Editing a minibinder against Cse2/CasB

The target is the type I-E CRISPR-associated protein Cse2/CasB from Succinatimonas.

Target sequence: MSKEQEERFLKLVFDNVENRSFCAHLRHAENPNTALYAMEIFASCGIGVEYEKYWLPYATVGASIVRQKLTKDGDLSLGEALRLSFDKDSGNAAAIARLKRIVGCDDSVELCKVLRSVLKLIESRNLGQFINYAGLLKQINTFDINKDFVKLQIVSSFYKKDKEDKNDVKQ

Starting binder sequence: SDDDEDFKERFKEFGSPENPEAIIMGLEIVANMIKKGEAEKYKDSIIEFLNMMLKIAPDDPEIVSMAEKLLKMLQ

Co-folded model of the target and the binder:
Amino acid sequence: MSKEQEERFLKLVFDNVENRSFCAHLRHAENPNTALYAMEIFASCGIGVEYEKYWLPYATVGASIVRQKLTKDGDLSLGEALRLSFDKDSGNAAAIARLKRIVGCDDSVELCKVLRSVLKLIESRNLGQFINYAGLLKQINTFDINKDFVKLQIVSSFYKKDKEDKNDVKQ
Amino acid sequence: SDDDEDFKERFKEFGSPENPEAIIMGLEIVANMIKKGEAEKYKDSIIEFLNMMLKIAPDDPEIVSMAEKLLKMLQ
Repeated sequence: MSKEQEERFLKLVFDNVENRSFCAHLRHAENPNTALYAMEIFASCGIGVEYEKYWLPYATVGASIVRQKLTKDGDLSLGEALRLSFDKDSGNAAAIARLKRIVGCDDSVELCKVLRSVLKLIESRNLGQFINYAGLLKQINTFDINKDFVKLQIVSSFYKKDKEDKNDVKQ
Repeated sequence: SDDDEDFKERFKEFGSPENPEAIIMGLEIVANMIKKGEAEKYKDSIIEFLNMMLKIAPDDPEIVSMAEKLLKMLQ
């Protein structure tokens, strides 16, 4: 249903990170009081603008991309990026606190609000350019119907070790 | 540049778990999925997670006991 929308949106964002008006509008979408400015962006990709839960995932991901002027996607899952944002010995408690807030979310709108601060943290540690935003967007868009599984994926990826010789990756 | 190489090295050194609290959160999520009847749909992914926890924390008797109980319930 929305895989084509997700791909269209991410391509649009990556292609326009140098367009100052586009980026400003997308950053404003994270704030409900100024979200109207981005509605044309969302509508141009076929993203519903009728309810916050339809466009807020795109605003959240898009704002993160444009704050960093990223032109391409990365490979790092959210849990991996969060783990790497902190020192192994001293930072685990802070990382765990963020995981607890994610696990405590009841719906995708709440998740996006938590992710705004989590993504800014990862960005501040210069790891945001490595995030797989397509994967993150998919997780957010499926959260309301599969939330425990999405939470498990994030927790699991926090502990992900180097790839062993496991050949198949099923989604 | 040095910055590019540093980031690549950081990717290769994913954390190993010194703090069991996140493992316990994951085990609780699995328990809740079983309670709700959702575990069969995601059985392979849950088993992969549980086996990963046993590999990561083999010396933690609480984690091992919880993970093995959950694996048995998925039997």

All structures and binding effects here are computed estimates that experiments would need to confirm.

Step 1. The binder edits are phenylalanine 14 to tyrosine and isoleucine 46 to tyrosine. Phe14, in helix 1, rests on target Leu84; Ile46, in helix 3, grazes target Leu152. Gain, loss or neutral? Prediction: a large loss. Tyr14 adds hydrogen bonds to target Arg83 and Lys88, and Tyr46 meets Leu152, but binder Ile29 and Met33 lose target Val103 and Phe149. The added bulk may disturb helix 2. The starting binder remains the best design so far.

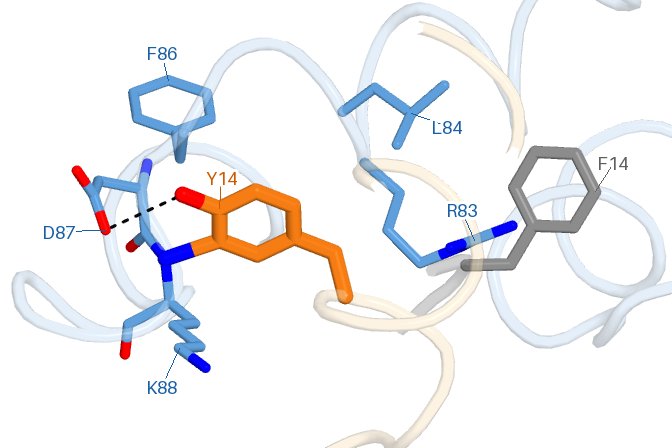
Phenylalanine 14 to tyrosine, with the old side chain gray, the new one orange, and target residues including Arg83, Leu84 and Lys88 blue. Dashes in these pictures mark polar contacts in a single prediction; a bond that most other predictions lack is treated as absent in the text.

Step 2. Binder asparagine 19 to serine comes with tyrosine 42 to threonine. Asn19, in a loop, contacts target Asn92 and Tyr159; Tyr42, in helix 3, hydrogen-bonds to target Asn146 and leans on Phe149. What happens to binding strength? Prediction: it decreases, so neither edit stays. Ser19 only brushes Tyr159, and Thr42 keeps Phe149 but loses Asn146. The shorter side chains probably lack reach.

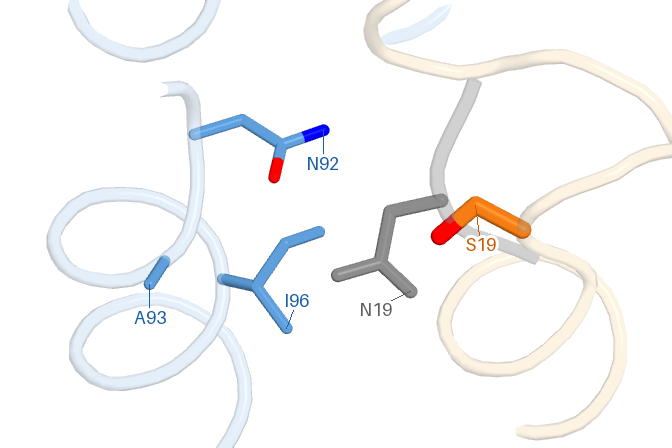
Asparagine 19 to serine, near target Asn92, Ala93 and Ile96.

Step 3. Take binder glutamate 21 to glutamine and serine 45 to aspartate. Glu21, in helix 2, touches target Ile96 and forms a salt bridge with Lys100; Ser45, in helix 3, meets target Phe149. Could this weaken the interaction? Prediction: unlikely; it should stay similar, and the starting binder is retained. Asp45 keeps Phe149, while uncharged Gln21 hardly reaches Lys100, suggesting that the salt bridge is dispensable.

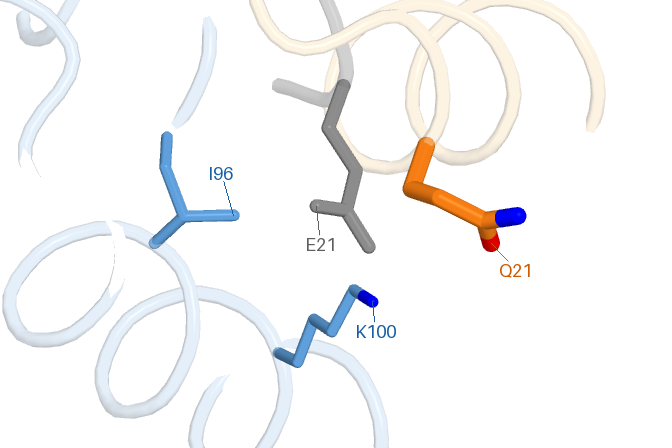
Glutamate 21 to glutamine, beside target Ile96 and Lys100.

Step 4. Binder glutamate 18 to arginine accompanies methionine 53 to arginine. Glu18, in the loop, has no stable partner; Met53, in helix 3, lies against target Tyr159. Is the change neutral for binding? Prediction: no, it is detrimental and is dropped. Both arginines only skim the target, and binder Ile23 and Ile56 each lose a contact with Tyr159. Charge may suit that aromatic ring's surroundings less well than methionine does.

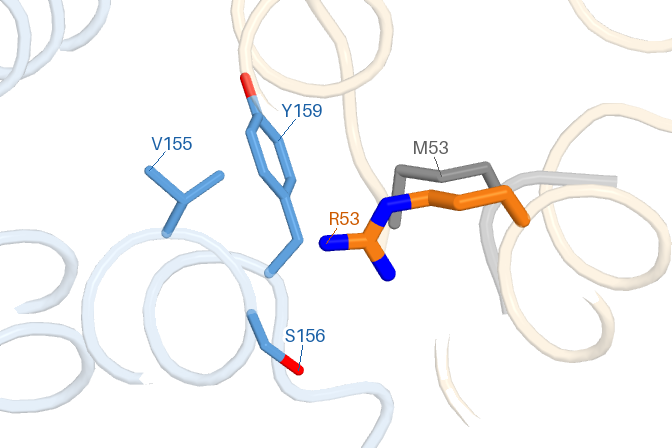
Methionine 53 to arginine, with target Val155, Ser156 and Tyr159.

Step 5. The binder edits are glycine 15 to tyrosine and tyrosine 42 to methionine. Gly15, in helix 1, grazes target Arg83 and Lys88; Tyr42 engages Asn146 and Phe149. Relative to the best design so far, is binding tighter or looser? Prediction: much looser, so both are discarded. No reliable bound arrangement emerges. A ring may not fit where glycine sat, and methionine cannot replace tyrosine's hydroxyl, but these explanations are guesses.

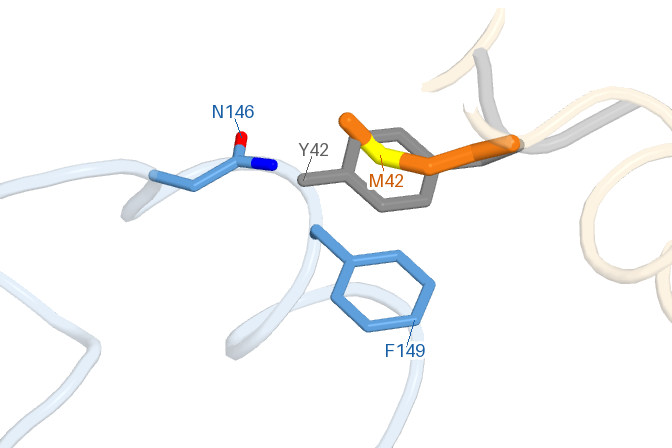
Tyrosine 42 to methionine, by target Asn146 and Phe149.

Step 6. Consider binder isoleucine 23 to asparagine with phenylalanine 49 to tyrosine. Ile23, in helix 2, contacts target Tyr159 through side chain and backbone; Phe49, in helix 3, covers target Leu152 and Ser156. Is this a gain, a loss or neutral? Prediction: a large loss, and the pair is set aside. The binder's placement becomes uncertain. Both edits add polar groups to largely nonpolar contacts, where shedding water is probably costly.

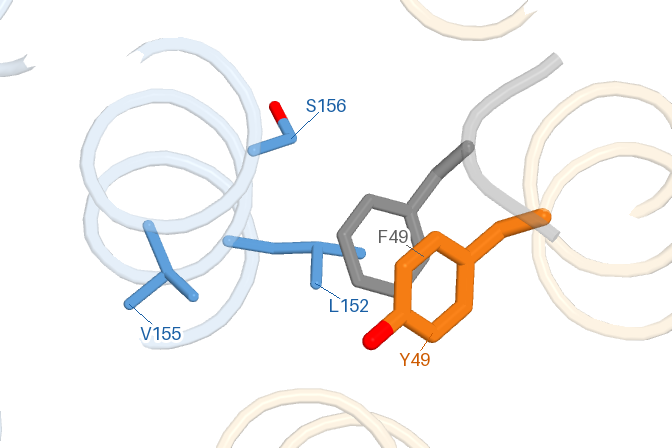
Phenylalanine 49 to tyrosine, near target Leu152, Val155 and Ser156.

Step 7. Binder glutamate 13 to leucine joins phenylalanine 49 to arginine. Glu13, in helix 1, just reaches target Lys88; Phe49 sits on Leu152 and Ser156. How does binding strength respond? Prediction: it decreases sharply, and neither edit is kept. Again there is no dependable pose. Two more polar replacements for Phe49 have now accompanied large losses, suggesting a nonpolar site, though neither was tested alone.

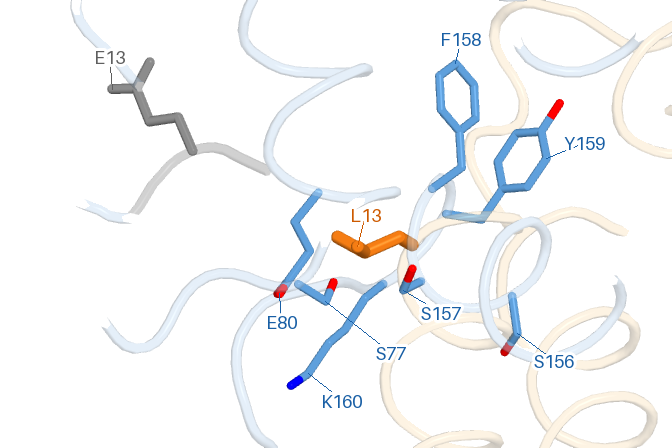
Glutamate 13 to leucine, overlaid on the earlier pose, with target Ser77, Glu80 and Ser156 through Lys160.

Step 8. Now take binder glutamate 13 to lysine and lysine 36 to alanine. Glu13 brushes target Lys88, and Lys36, in helix 2, forms a salt bridge with target Asp148. Could binding weaken? Prediction: unlikely; it should stay similar, leaving the starting binder in place. The pose moves, and neither new residue holds a contact. This salt bridge also seems expendable, perhaps because water competes for both charges.

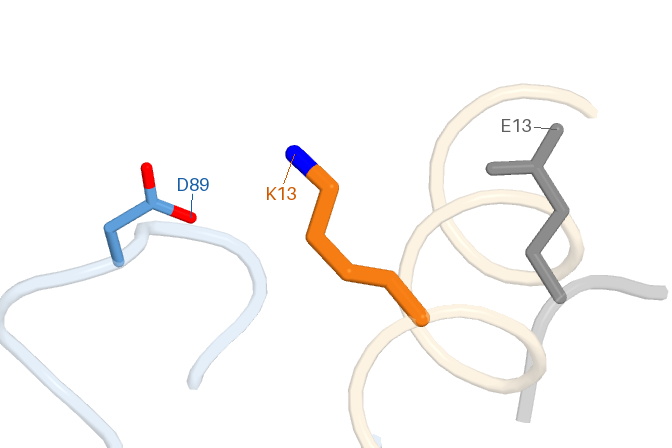
Glutamate 13 to lysine, shown with target Asp89.

Step 9. The binder edits are glutamate 21 to leucine and asparagine 32 to glutamine, both in helix 2. Glu21 meets target Ile96 and Lys100; Asn32 hydrogen-bonds to target Asp148. Is this neutral for binding? Prediction: no, it is detrimental and is not adopted. The binder shifts, with Leu21 only grazing Ile96 and Gln32 only grazing Asp148. Since step 3 tolerated losing the salt bridge, leucine's nonpolar shape or the lost hydrogen bond is a likelier cause.

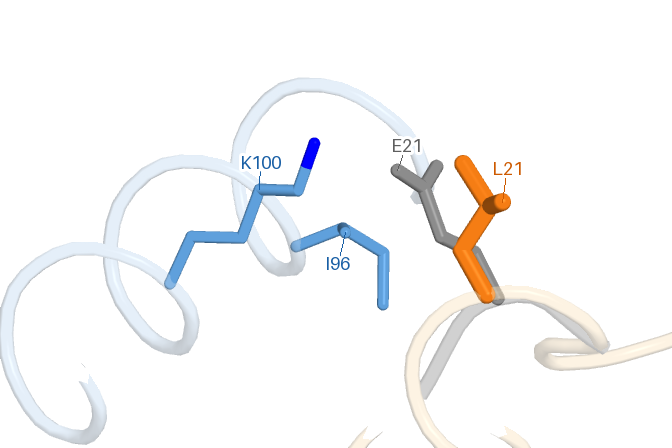
Glutamate 21 to leucine, beside target Ile96 and Lys100.

Step 10. Binder phenylalanine 11 to asparagine comes with tyrosine 42 to histidine. Phe11, in helix 1, rests on target Leu76 and Leu84; Tyr42 engages Asn146 and Phe149. Does the variant bind more tightly or more loosely? Prediction: more tightly, and it becomes the best design so far. The pose shifts: Asn11 merely brushes target Lys161, while binder Phe14 gains Arg83 and Phe49 gains Val155. His42 keeps both partners, so a hydrogen-bonding ring may suit this site. Neither edit can be credited alone.

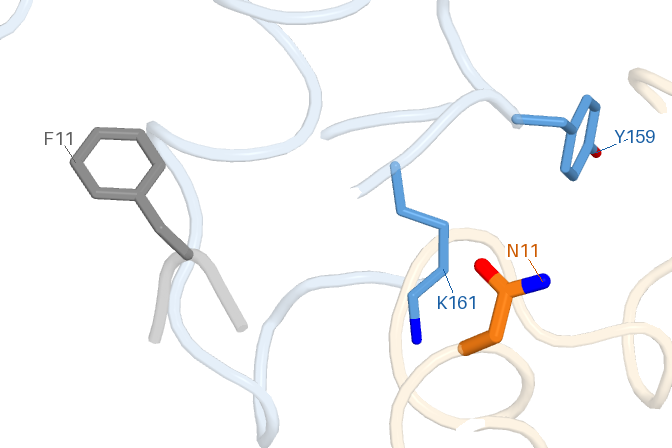
Phenylalanine 11 to asparagine, with target Tyr159 and Lys161.

Step 11. On this new background come binder phenylalanine 7 to methionine and arginine 10 to threonine, both in helix 1. Phe7 now touches target Lys161, and Arg10 lies near the like-charged target Lys88. Gain, loss or neutral? Prediction: neutral, so the step 10 design stands. Neither replacement has a lasting contact. Either these positions matter little, or lost packing offsets reduced repulsion.

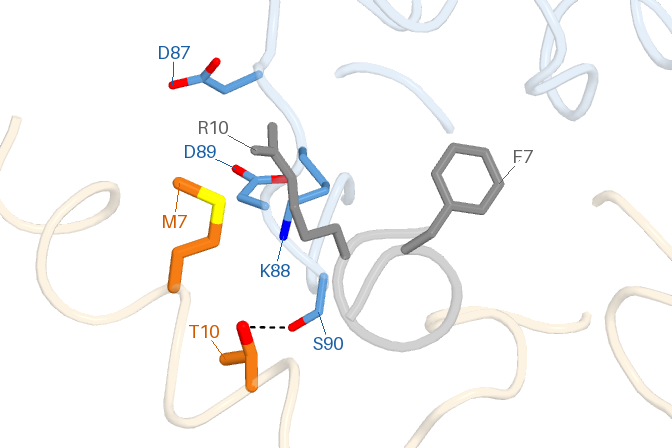
Arginine 10 to threonine and phenylalanine 7 to methionine, with target Asp87 through Ser90.

Step 12. Binder phenylalanine 7 to leucine accompanies methionine 33 to isoleucine. Phe7 touches target Lys161; Met33, in helix 2, lies against target Asp148 and Phe149. What is the impact on binding strength? Prediction: essentially none, and the edits are not kept. In a shifted pose, Leu7 finds target Phe130, while Ile33 retains only Asp148. New helix 1 contacts may balance that loss.

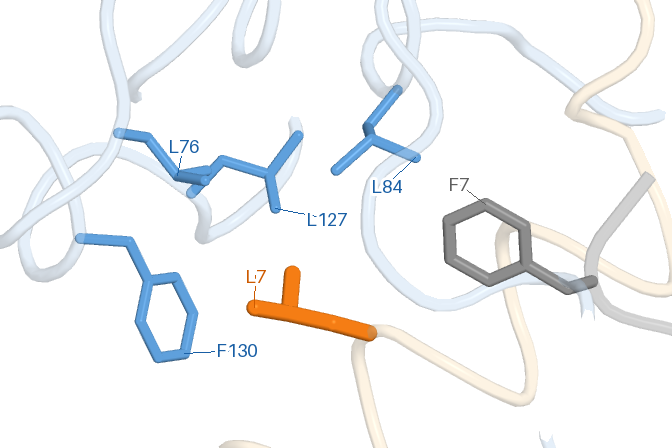
Phenylalanine 7 to leucine, near target Leu76, Leu84, Leu127 and Phe130.

Step 13. Consider binder methionine 25 to phenylalanine and isoleucine 56 to valine. Met25, in helix 2, spans target Lys100 and Val103; Ile56, in helix 3, meets target Tyr159. Could this weaken the interaction? Prediction: yes, it likely does, so the step 10 design stays. The binder moves, and Phe25 loses Val103, while Val56 still touches Tyr159. A rigid ring may follow this surface less well than flexible methionine.

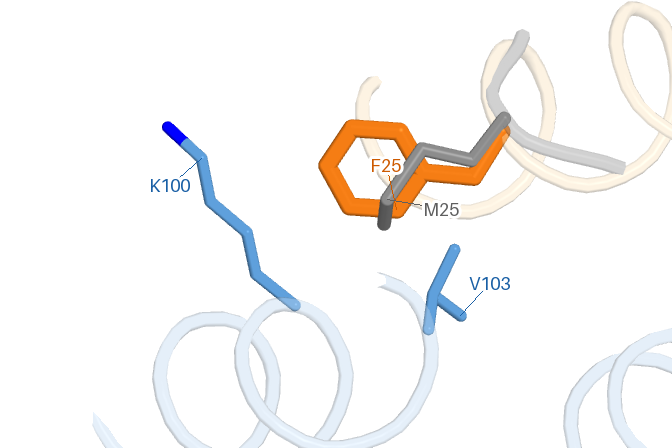
Methionine 25 to phenylalanine, by target Lys100 and Val103.

Step 14. The binder edits are phenylalanine 14 to valine and alanine 22 to leucine. Phe14 leans on target Arg83; Ala22, in helix 2, touches target Ile96 and Tyr159. Is the change neutral for binding? Prediction: no, it is beneficial, and this becomes the best design so far. Val14 hardly touches the target, but Leu22 adds Leu99 and Phe158 to alanine's partners. The pose shifts, and binder Glu48 forms a salt bridge with target Lys160. Leucine plausibly fills a hydrophobic hollow, though valine may contribute too.

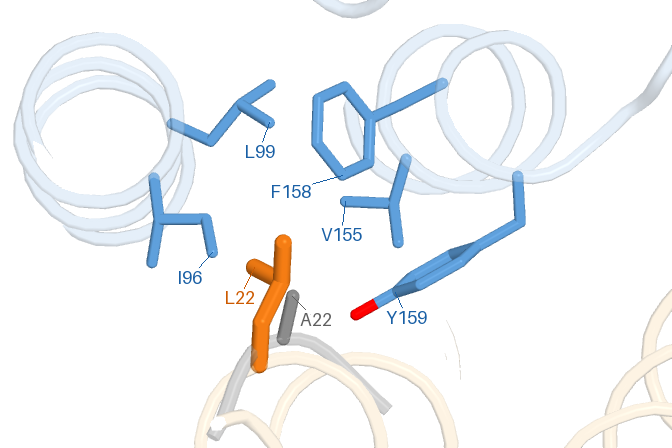
Alanine 22 to leucine, among target Ile96, Leu99, Val155, Phe158 and Tyr159.

Step 15. Binder glutamate 13 to glycine joins serine 45 to aspartate. Glu13 now has no regular partner, and Ser45 meets target Phe149. Relative to the best design so far, is binding tighter or looser? Prediction: neither; affinity is about equal, and the step 14 design remains. Gly13 makes no steady contact and Asp45 keeps Phe149, so both positions appear tolerant.

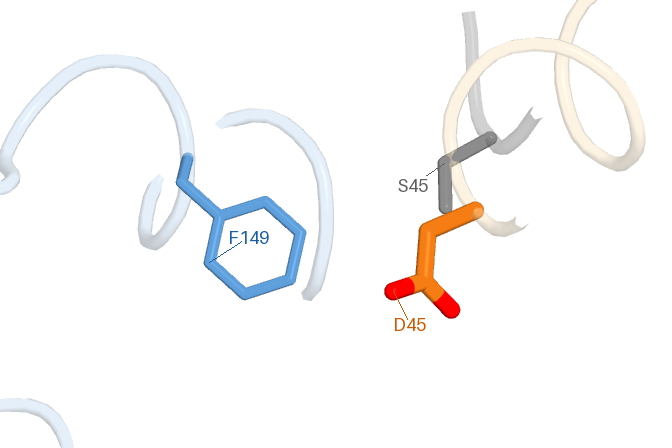
Serine 45 to aspartate, beside target Phe149.

Step 16. Take binder leucine 22 to aspartate and lysine 36 to methionine. Leu22 contacts target Ile96, Leu99, Phe158 and Tyr159; Lys36 pairs with target Asp148. Is this a gain, a loss or neutral? Prediction: a large loss, and both edits are dropped. As the pose shifts, Asp22 hydrogen-bonds to Tyr159 but loses Leu99 and Phe158, and Met36 has no stable partner. Step 8 tolerated losing Lys36, so a charge among hydrophobic residues is the likelier cause.

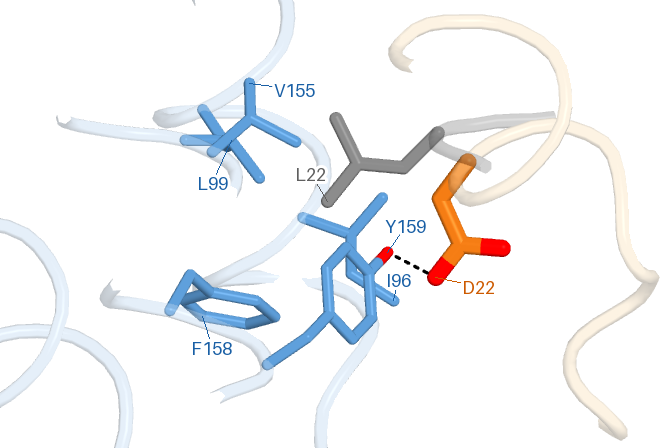
Leucine 22 to aspartate, among target Ile96, Leu99, Val155, Phe158 and Tyr159.

The best design overall comes from step 14 and carries Asn11, Val14, Leu22 and His42. It is predicted to bind far better than the start, with a confidently modelled interface.

Final binder sequence: SDDDEDFKERNKEVGSPENPELIIMGLEIVANMIKKGEAEKHKDSIIEFLNMMLKIAPDDPEIVSMAEKLLKMLQ

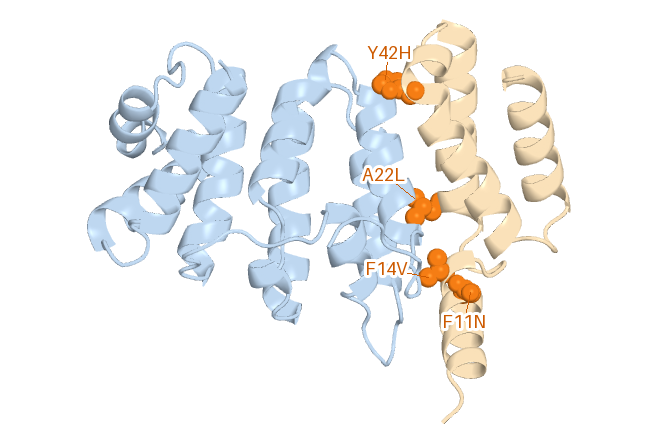
The final complex, with the target pale blue, the binder pale orange and the changed side chains as orange spheres.

For this target, the predictions favor a largely nonpolar face on binder helices 2 and 3. They favor leucine at 22 against target Ile96, Leu99, Phe158 and Tyr159, with binder Ile23, Met53 and Ile56 also around Tyr159. Flexible methionine at 25 suits target Val103, and phenylalanine at 49 suits Leu152 and Val155. At the edge, they favor a polar ring such as histidine at 42 beside target Phe149, and perhaps asparagine at 32 for Asp148. Helix 1 needs no aromatic ring at 11 or 14, and the salt bridges from 21 and 36 look optional. Because every edit came paired, the cautions are inferences: avoid charge at 22, 49 and 53, added polarity at 23 and 49, and bulky rings at 15, 25 and 46.